# Reading an antibody interface with a DUF2922 protein

The target is a DUF2922 domain-containing protein from Clostridiaceae, possibly just one domain of it. The binding site spans several strands, a neighbouring helical surface and a loop.

Target sequence: MEKYLQMVFKTDQDKKVSLRVGVPRDDLDAAEVKTVMDLIIAKNIIHSNAGDLIAVDSAFLVETSTTDLEVAEL

Starting antibody Fv: VH: QVQLVQSGAEVKKPGASVKVSCKASGYTFTRFFMHWVRQAPGQGLEWMGRIYPGRGLTKYAPRLQDRVTMTRDTSTSTVYMELSSLRSEDTAVYYCARDAYLTGGILYWGQGTTVTVSS VL: DVVMTQSPLSLPVTLGQPASISCKSSQSLKLDDVPDDLNWFQQRPGQSPRRLIYENSRRESGVPDRFSGSGSGTDFTLKISRVEAEDVGVYYCMQDLELPETFGQGTRLEIK

This is the structural model for those sequences.
Amino acid sequence: MEKYLQMVFKTDQDKKVSLRVGVPRDDLDAAEVKTVMDLIIAKNIIHSNAGDLIAVDSAFLVETSTTDLEVAEL
Amino acid sequence: QVQLVQSGAEVKKPGASVKVSCKASGYTFTRFFMHWVRQAPGQGLEWMGRIYPGRGLTKYAPRLQDRVTMTRDTSTSTVYMELSSLRSEDTAVYYCARDAYLTGGILYWGQGTTVTVSS
Amino acid sequence: DVVMTQSPLSLPVTLGQPASISCKSSQSLKLDDVPDDLNWFQQRPGQSPRRLIYENSRRESGVPDRFSGSGSGTDFTLKISRVEAEDVGVYYCMQDLELPETFGQGTRLEIK
Repeated sequence: MEKYLQMVFKTDQDKKVSLRVGVPRDDLDAAEVKTVMDLIIAKNIIHSNAGDLIAVDSAFLVETSTTDLEVAEL
Repeated sequence: QVQLVQSGAEVKKPGASVKVSCKASGYTFTRFFMHWVRQAPGQGLEWMGRIYPGRGLTKYAPRLQDRVTMTRDTSTSTVYMELSSLRSEDTAVYYCARDAYLTGGILYWGQGTTVTVSS
Repeated sequence: DVVMTQSPLSLPVTLGQPASISCKSSQSLKLDDVPDDLNWFQQRPGQSPRRLIYENSRRESGVPDRFSGSGSGTDFTLKISRVEAEDVGVYYCMQDLELPETFGQGTRLEIK
């Protein structure tokens, strides 16, 4: 099972930009996520063709898993 | 706790301007976009534009950009929408609305301000 | 602009029965791996809009679980499993992927 945080920001060019990071913790909460996103905006270290990040839009904790399909025959 | 309180109803003549205020409380005013959305009588919702109060950045709907101006006063946590060269079809309820926190979209709405344009 | 098309525009429903409202966008609302950027609002007579559903299928706090959203890409649906009298009003979908943000025309739900 793989787990990552996808953060979506608004830019000064009226665009949305996503940034992904790996997440080792199961108990990450909204306040911690907002703190990280506010820091990313304040440090202004992410540059894109869509402009500079200025505001938080949304964030998602994404988990993926692979499940084998088992077919039982009687 | 988030509150958006708008100014009172306005009656205007064609060719005049109107300026509607939206006073925000219960959150950090400068860190969220504020939208303006209007609704003509019996009609649906029309997005007019948005302002980012922290930097005064604005984006307007193309249909309105020649007539609409959005400003803010960070000392009073108030956003303003001014619509000029009023026409009878500008008769509507005007709402301010704030972005949601971490979920995207628009979440908090003001009570609405009725603007009537009549000769 | 992204055009949002709702159907039906008028929806009379018997109290206690299900209701279903369709919303179609003129282009995909996907952004990377995130949920589709589709919102549903309820506007009761004489009131401001109220958000019911965000991110296509997530219910806003305080919204009854009889409301559900589904769909993907360009085709979205709001369902009410059992309509109650307080559900009377107009329902709007809205996309928030691209500016200008755009709404569907609205679906007027009435008890028949």

Antibody residues are marked VH or VL and numbered sequentially along each chain; all others belong to the target. Every structure and shift in binding described here is computed, not measured. Each mutant is built on and compared with the working design, the best so far.

## The heavy-chain loops and their light-chain neighbours

VH Leu57 rests against Asp12. Does VH Leu57Tyr make the antibody less sticky toward the target?

Result: Yes, it is predicted to be less sticky. No reliable structure emerges, but the ring may be too bulky beside this target loop.

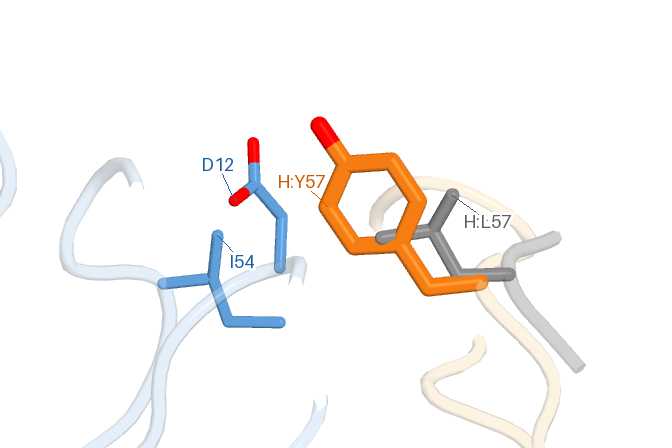
VH Leu57Tyr near Asp12 and Ile54, with the old side chain gray, the new one orange and target residues blue. Here and below, any dashes link polar atoms that lie close in one sampled model; a bond that most other predictions lack is treated as absent in the text.

VH Tyr101 lies against Lys34, while VL Asp33 hydrogen-bonds to Tyr4 and forms a salt bridge with Arg20. Is VH Tyr101Ser with VL Asp33Ser worse at binding than the working design?

Result: Yes, it is modelled as worse. The new contacts are uncertain. Serine supplies neither a broad ring nor a charge, and either loss could matter.

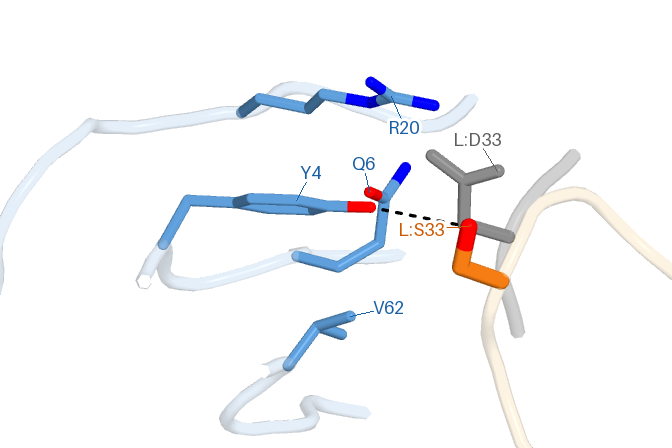
VL Asp33Ser with target Tyr4, Gln6 and Arg20.

VH Gly104 makes a backbone-to-backbone hydrogen bond with Asp57. Would VH Gly104Tyr be expected to raise or lower binding?

Result: Lower it, the prediction says. The complex cannot be placed with confidence; a side chain may crowd the closely approaching backbones.

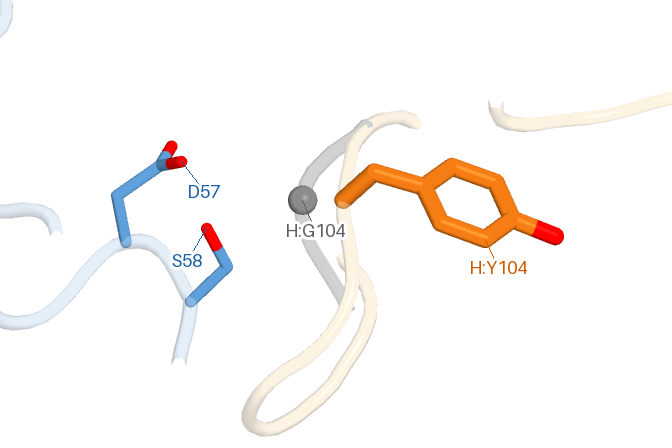
VH Gly104Tyr with target Asp57 and Ser58.

VH Gly104 bonds to Asp57, and VL Asp32 hydrogen-bonds to Ser18. Is VH Gly104Pro with VL Asp32Asn affinity-enhancing, affinity-reducing or affinity-neutral?

Result: Affinity-reducing, as computed, with no dependable geometry. Proline lacks a backbone NH and restricts loop shape, which could disturb the pairing, though the VL change may also contribute.

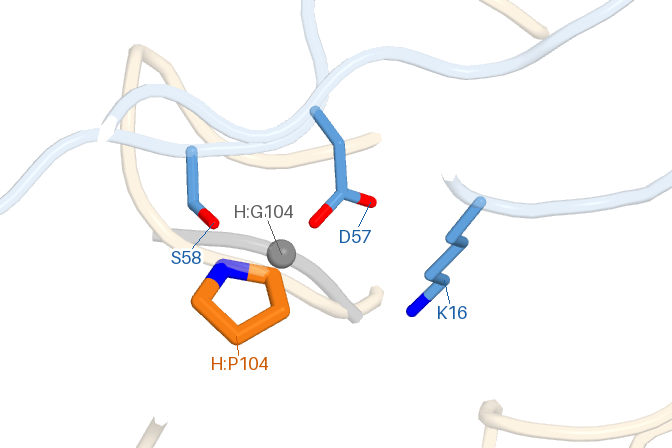
VH Gly104Pro with target Lys16, Asp57 and Ser58.

VH Leu102 touches Val56 and shares a backbone hydrogen bond with Ala59; VL Leu99 touches Asp14. With VH Leu102Ala and VL Leu99Phe, would binding suffer?

Result: Yes, predicted binding suffers. The arrangement is unresolved, but alanine may leave a gap, or phenylalanine may crowd Asp14.

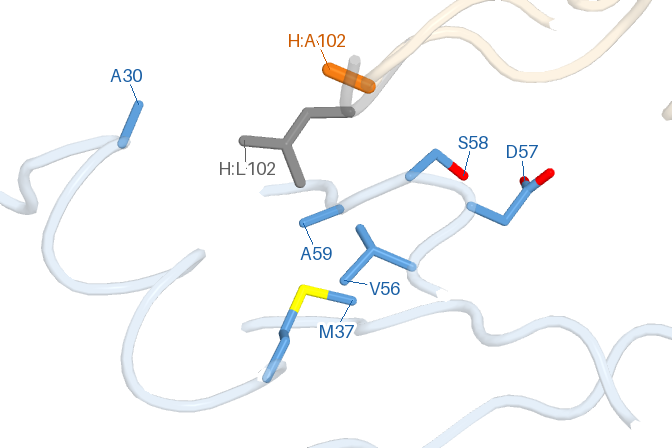
VH Leu102Ala with target residues including Met37, Val56 and Ala59.

VH Phe33 contacts Lys10 and Ala55, while VH Leu102 meets Val56 and Ala59. Would VH Phe33Ala with VH Leu102Glu compromise the antibody's hold?

Result: Yes, the modelled hold weakens. No trustworthy pose shows why. Losing an aromatic surface and putting a charge among nonpolar groups are both plausible costs.

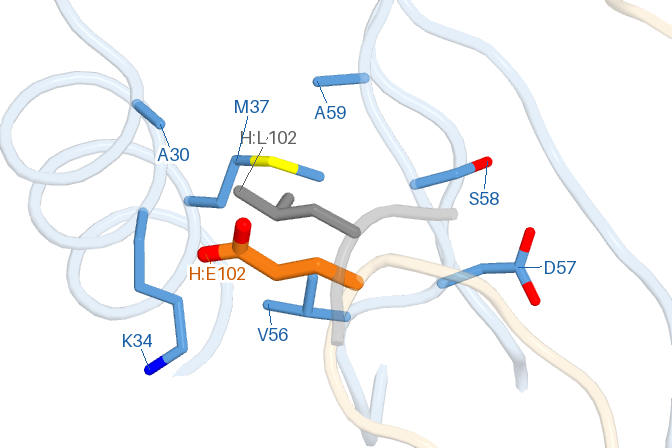
VH Leu102Glu with target residues including Lys34, Met37, Val56 and Ala59.

VH Arg31 forms a salt bridge with Asp38, and VL Leu31 grazes Gln6, Val8 and Ser18. Do VH Arg31Lys and VL Leu31Thr make the antibody less sticky?

Result: No, it is predicted to be stickier, and both changes enter the working design. VH Lys31 only brushes Ala55 here, and VL Thr31 has no lasting target contact, so the contacts do not explain the gain.

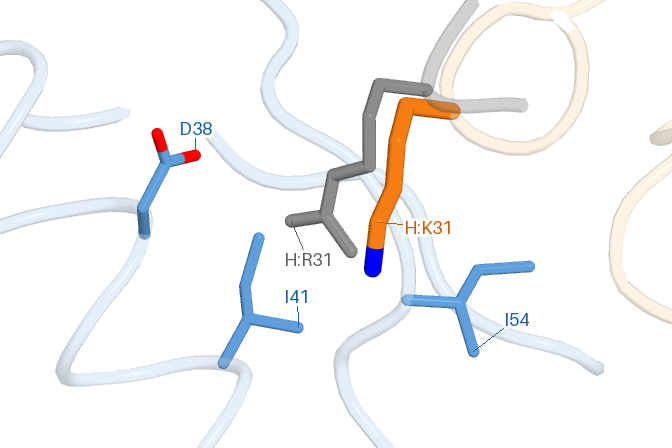
VH Arg31Lys with target Asp38, Ile41 and Ile54.

VH Gly104 pairs with the backbone of Asp57. Is VH Gly104His worse at binding than the working design?

Result: Yes, far worse by computation. Its placement is unclear, but like tyrosine and proline, histidine may not fit the space or backbone shape that glycine allows.

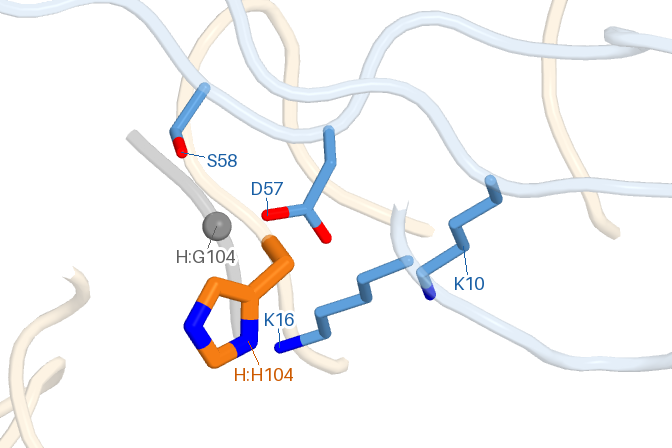
VH Gly104His with target Lys10, Lys16, Asp57 and Ser58.

VH Arg50 forms a salt bridge with Asp14 near the like-charged Lys10, and VH Leu57 touches Asp12. Would VH Arg50Leu with VH Leu57Ala raise or lower binding?

Result: Lower it sharply, in the model, which finds no convincing pose. Losing the salt bridge and leucine packing probably outweighs any relief from repulsion.

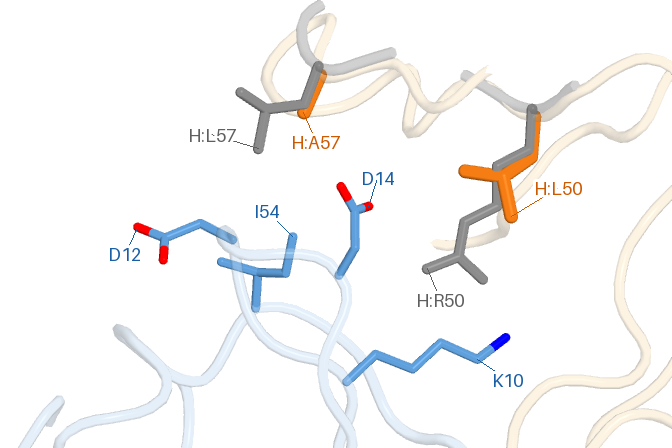
VH Arg50Leu and VH Leu57Ala laid onto the earlier design's pose, with target Lys10, Asp12, Asp14 and Ile54.

## Along the target strand from Ile54 to Phe60

VL Glu55 lies against Phe60. Is VL Glu55Lys affinity-enhancing, affinity-reducing or affinity-neutral?

Result: Strongly affinity-enhancing in the prediction, and it is carried forward. Lysine keeps the Phe60 contact, adding a salt bridge to Asp57 and a hydrogen bond to Ser58. Supplying a partner for acidic Asp57 probably outweighs the nearness of positive Lys16. Elsewhere, VH Leu102 gains packing with Val33, Lys34 and Ala59.

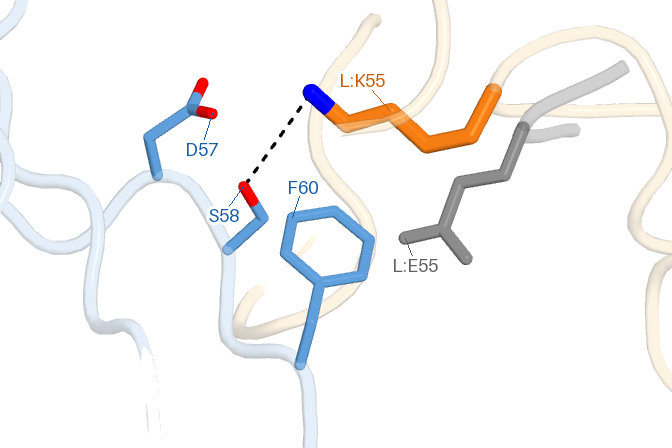
VL Glu55Lys with target Asp57, Ser58 and Phe60.

VH Arg55 forms a salt bridge with Asp12, and VH Leu102 now nestles among Ala30, Val33, Lys34 and Ala59. With VH Arg55Lys and VH Leu102Tyr, would binding suffer?

Result: Yes, it is expected to suffer. The lysine pairs with Asp12 and Asp52. The tyrosine meets Lys34 and Val56 and hydrogen-bonds to Asp38, but the backbone bond to Ala59 disappears, as does VL Asp33's bridge to Arg20. The larger ring may displace the loop, though neither change is tested alone.

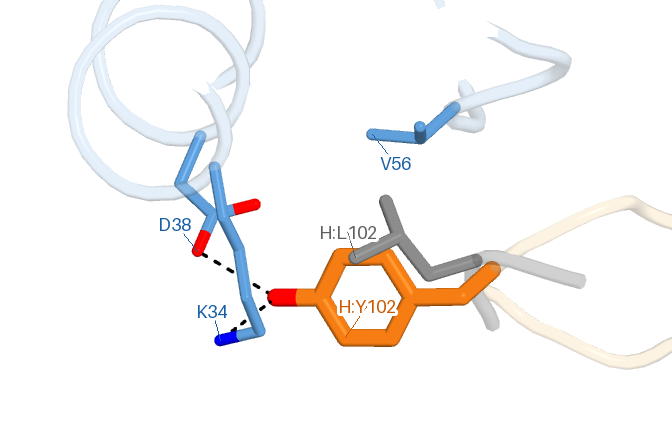
VH Leu102Tyr with target Lys34, Asp38 and Val56, the old binder laid onto the new pose.

VH Tyr52 leans on Ile54 and hydrogen-bonds to its backbone, while VH Ala100 skims Asp57. Would VH Tyr52Leu with VH Ala100Leu compromise the hold?

Result: Yes, the predicted hold is much weaker. VH Leu52 touches Ile54 without the hydrogen bond, and VH Leu100 gains nothing. VH Lys59 gains a bridge to Asp14, but VH Arg55 loses its own to Asp12. The missing ring or added CDR-H3 bulk may shift the fit.

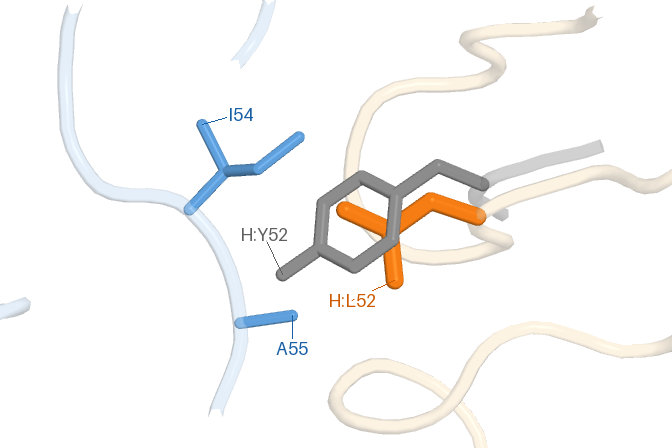
VH Tyr52Leu with target Ile54 and Ala55.

VH Thr103 lightly contacts Asp57 and Ser58, while VL Lys55 engages both and Phe60. Do VH Thr103Asn and VL Lys55Tyr make the antibody less sticky?

Result: Yes, less sticky as modelled. The asparagine only grazes Asp57. The tyrosine keeps Phe60 and hydrogen-bonds to Lys16, Asp57 and Ser58. These bonds may not replace the salt bridge, although the VH change could share the blame.

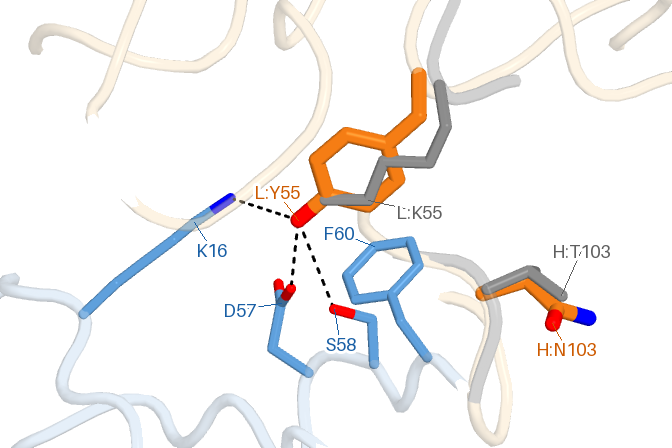
VL Lys55Tyr and VH Thr103Asn with target Lys16, Asp57, Ser58 and Phe60.

## Around target Gln6 and Phe60

VL Val34 sits against Gln6 and Phe60. Is VL Val34Ser worse at binding than the working design?

Result: No, they are predicted to be comparable, and valine stays. Serine hydrogen-bonds to Gln6 but gives up Phe60, perhaps an even trade.

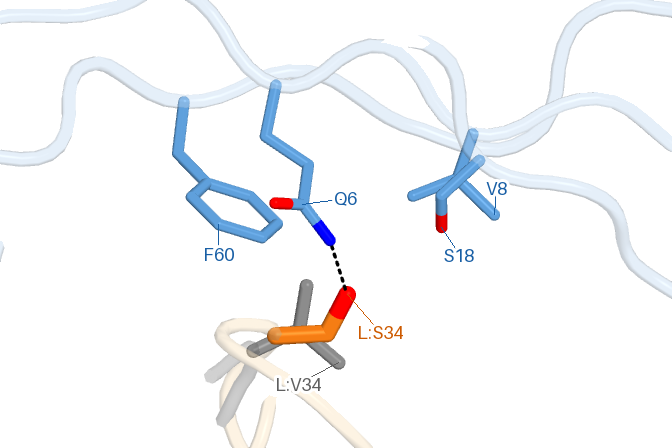
VL Val34Ser with target Gln6, Val8, Ser18 and Phe60.

VH Tyr52 contacts and hydrogen-bonds to Ile54, and VL Val34 touches Gln6 and Phe60. Would VH Tyr52Phe with VL Val34Asn raise or lower binding?

Result: Raise it, by prediction, and both changes are kept. Phenylalanine loses the hydrogen bond but covers Ile54 and Ala55. Asparagine hydrogen-bonds to Gln6 and Ser18 while retaining Phe60. Either the nonpolar fit or the added polar bonds could account for the gain.

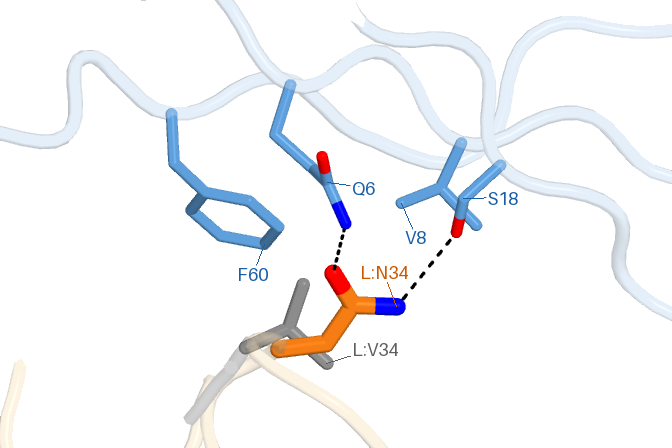
VL Val34Asn with target Gln6, Val8, Ser18 and Phe60.

VL Pro35 rests on Phe60. Is VL Pro35Leu affinity-enhancing, affinity-reducing or affinity-neutral?

Result: About affinity-neutral in the model, so proline stays. Leucine also meets Phe60, suggesting either nonpolar residue serves. VL Asn34 loses its hydrogen bonds, while VL Asp33 gains contact with Gln6.

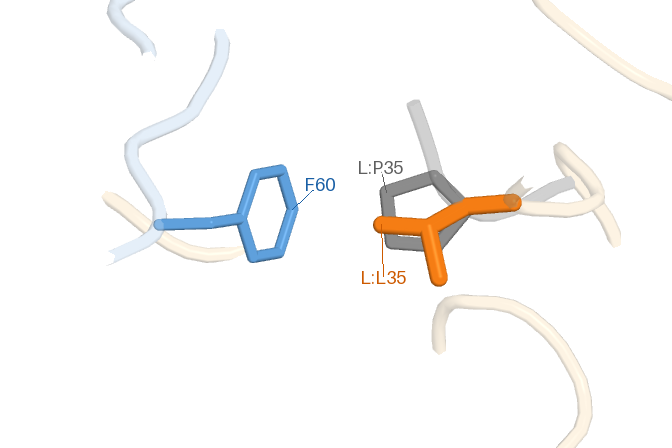
VL Pro35Leu with target Phe60.

## The whole interface

The best design carries VH Arg31Lys and Tyr52Phe with VL Leu31Thr, Val34Asn and Glu55Lys. It is predicted to bind far better than the start, and its interface is modelled with confidence.

Final sequence: VH: QVQLVQSGAEVKKPGASVKVSCKASGYTFTKFFMHWVRQAPGQGLEWMGRIFPGRGLTKYAPRLQDRVTMTRDTSTSTVYMELSSLRSEDTAVYYCARDAYLTGGILYWGQGTTVTVSS VL: DVVMTQSPLSLPVTLGQPASISCKSSQSLKTDDNPDDLNWFQQRPGQSPRRLIYKNSRRESGVPDRFSGSGSGTDFTLKISRVEAEDVGVYYCMQDLELPETFGQGTRLEIK

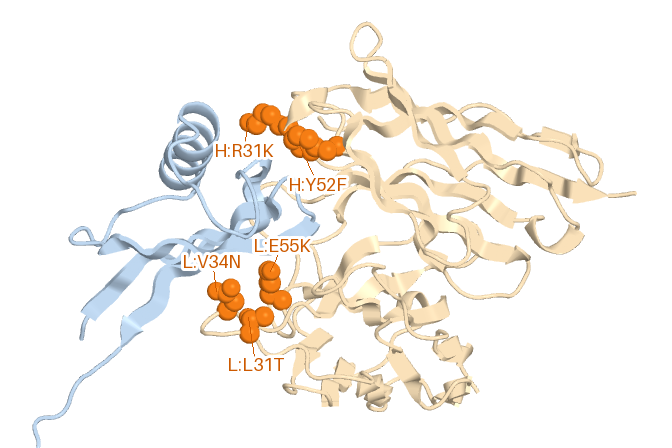
The final complex, with the target pale blue, the antibody pale orange and side chains that differ from the start as orange spheres.

The predictions favor a CDR-H3 that pairs backbones with Asp57 and Ala59, using glycine at VH 104 and leucine at VH 102. Alongside them, VH Tyr101 reaches Lys34, Asp38 and Val56.

The clearest single preference is lysine at VL 55, facing Asp57. Other charges also match the target in the final model: VH Lys31, Arg50 and Arg55 meet Asp38, Asp14 and Asp12, while VH Asp99 meets Lys10, VL Asp33 meets Arg20, and VL Asp37 and Asp96 meet Lys16.

Aromatic rings at VH 33 and 52 appear to suit Ile54 and Ala55, and asparagine at VL 34 suits Gln6 and Ser18, though that support comes from paired changes. VL 34 and 35 tolerate some variation.

The predictions argue against replacing VH Gly104 or putting tyrosine at VH 57. Paired changes also caution against small, charged or aromatic residues at VH 102, and against removing the charged partners of salt bridges.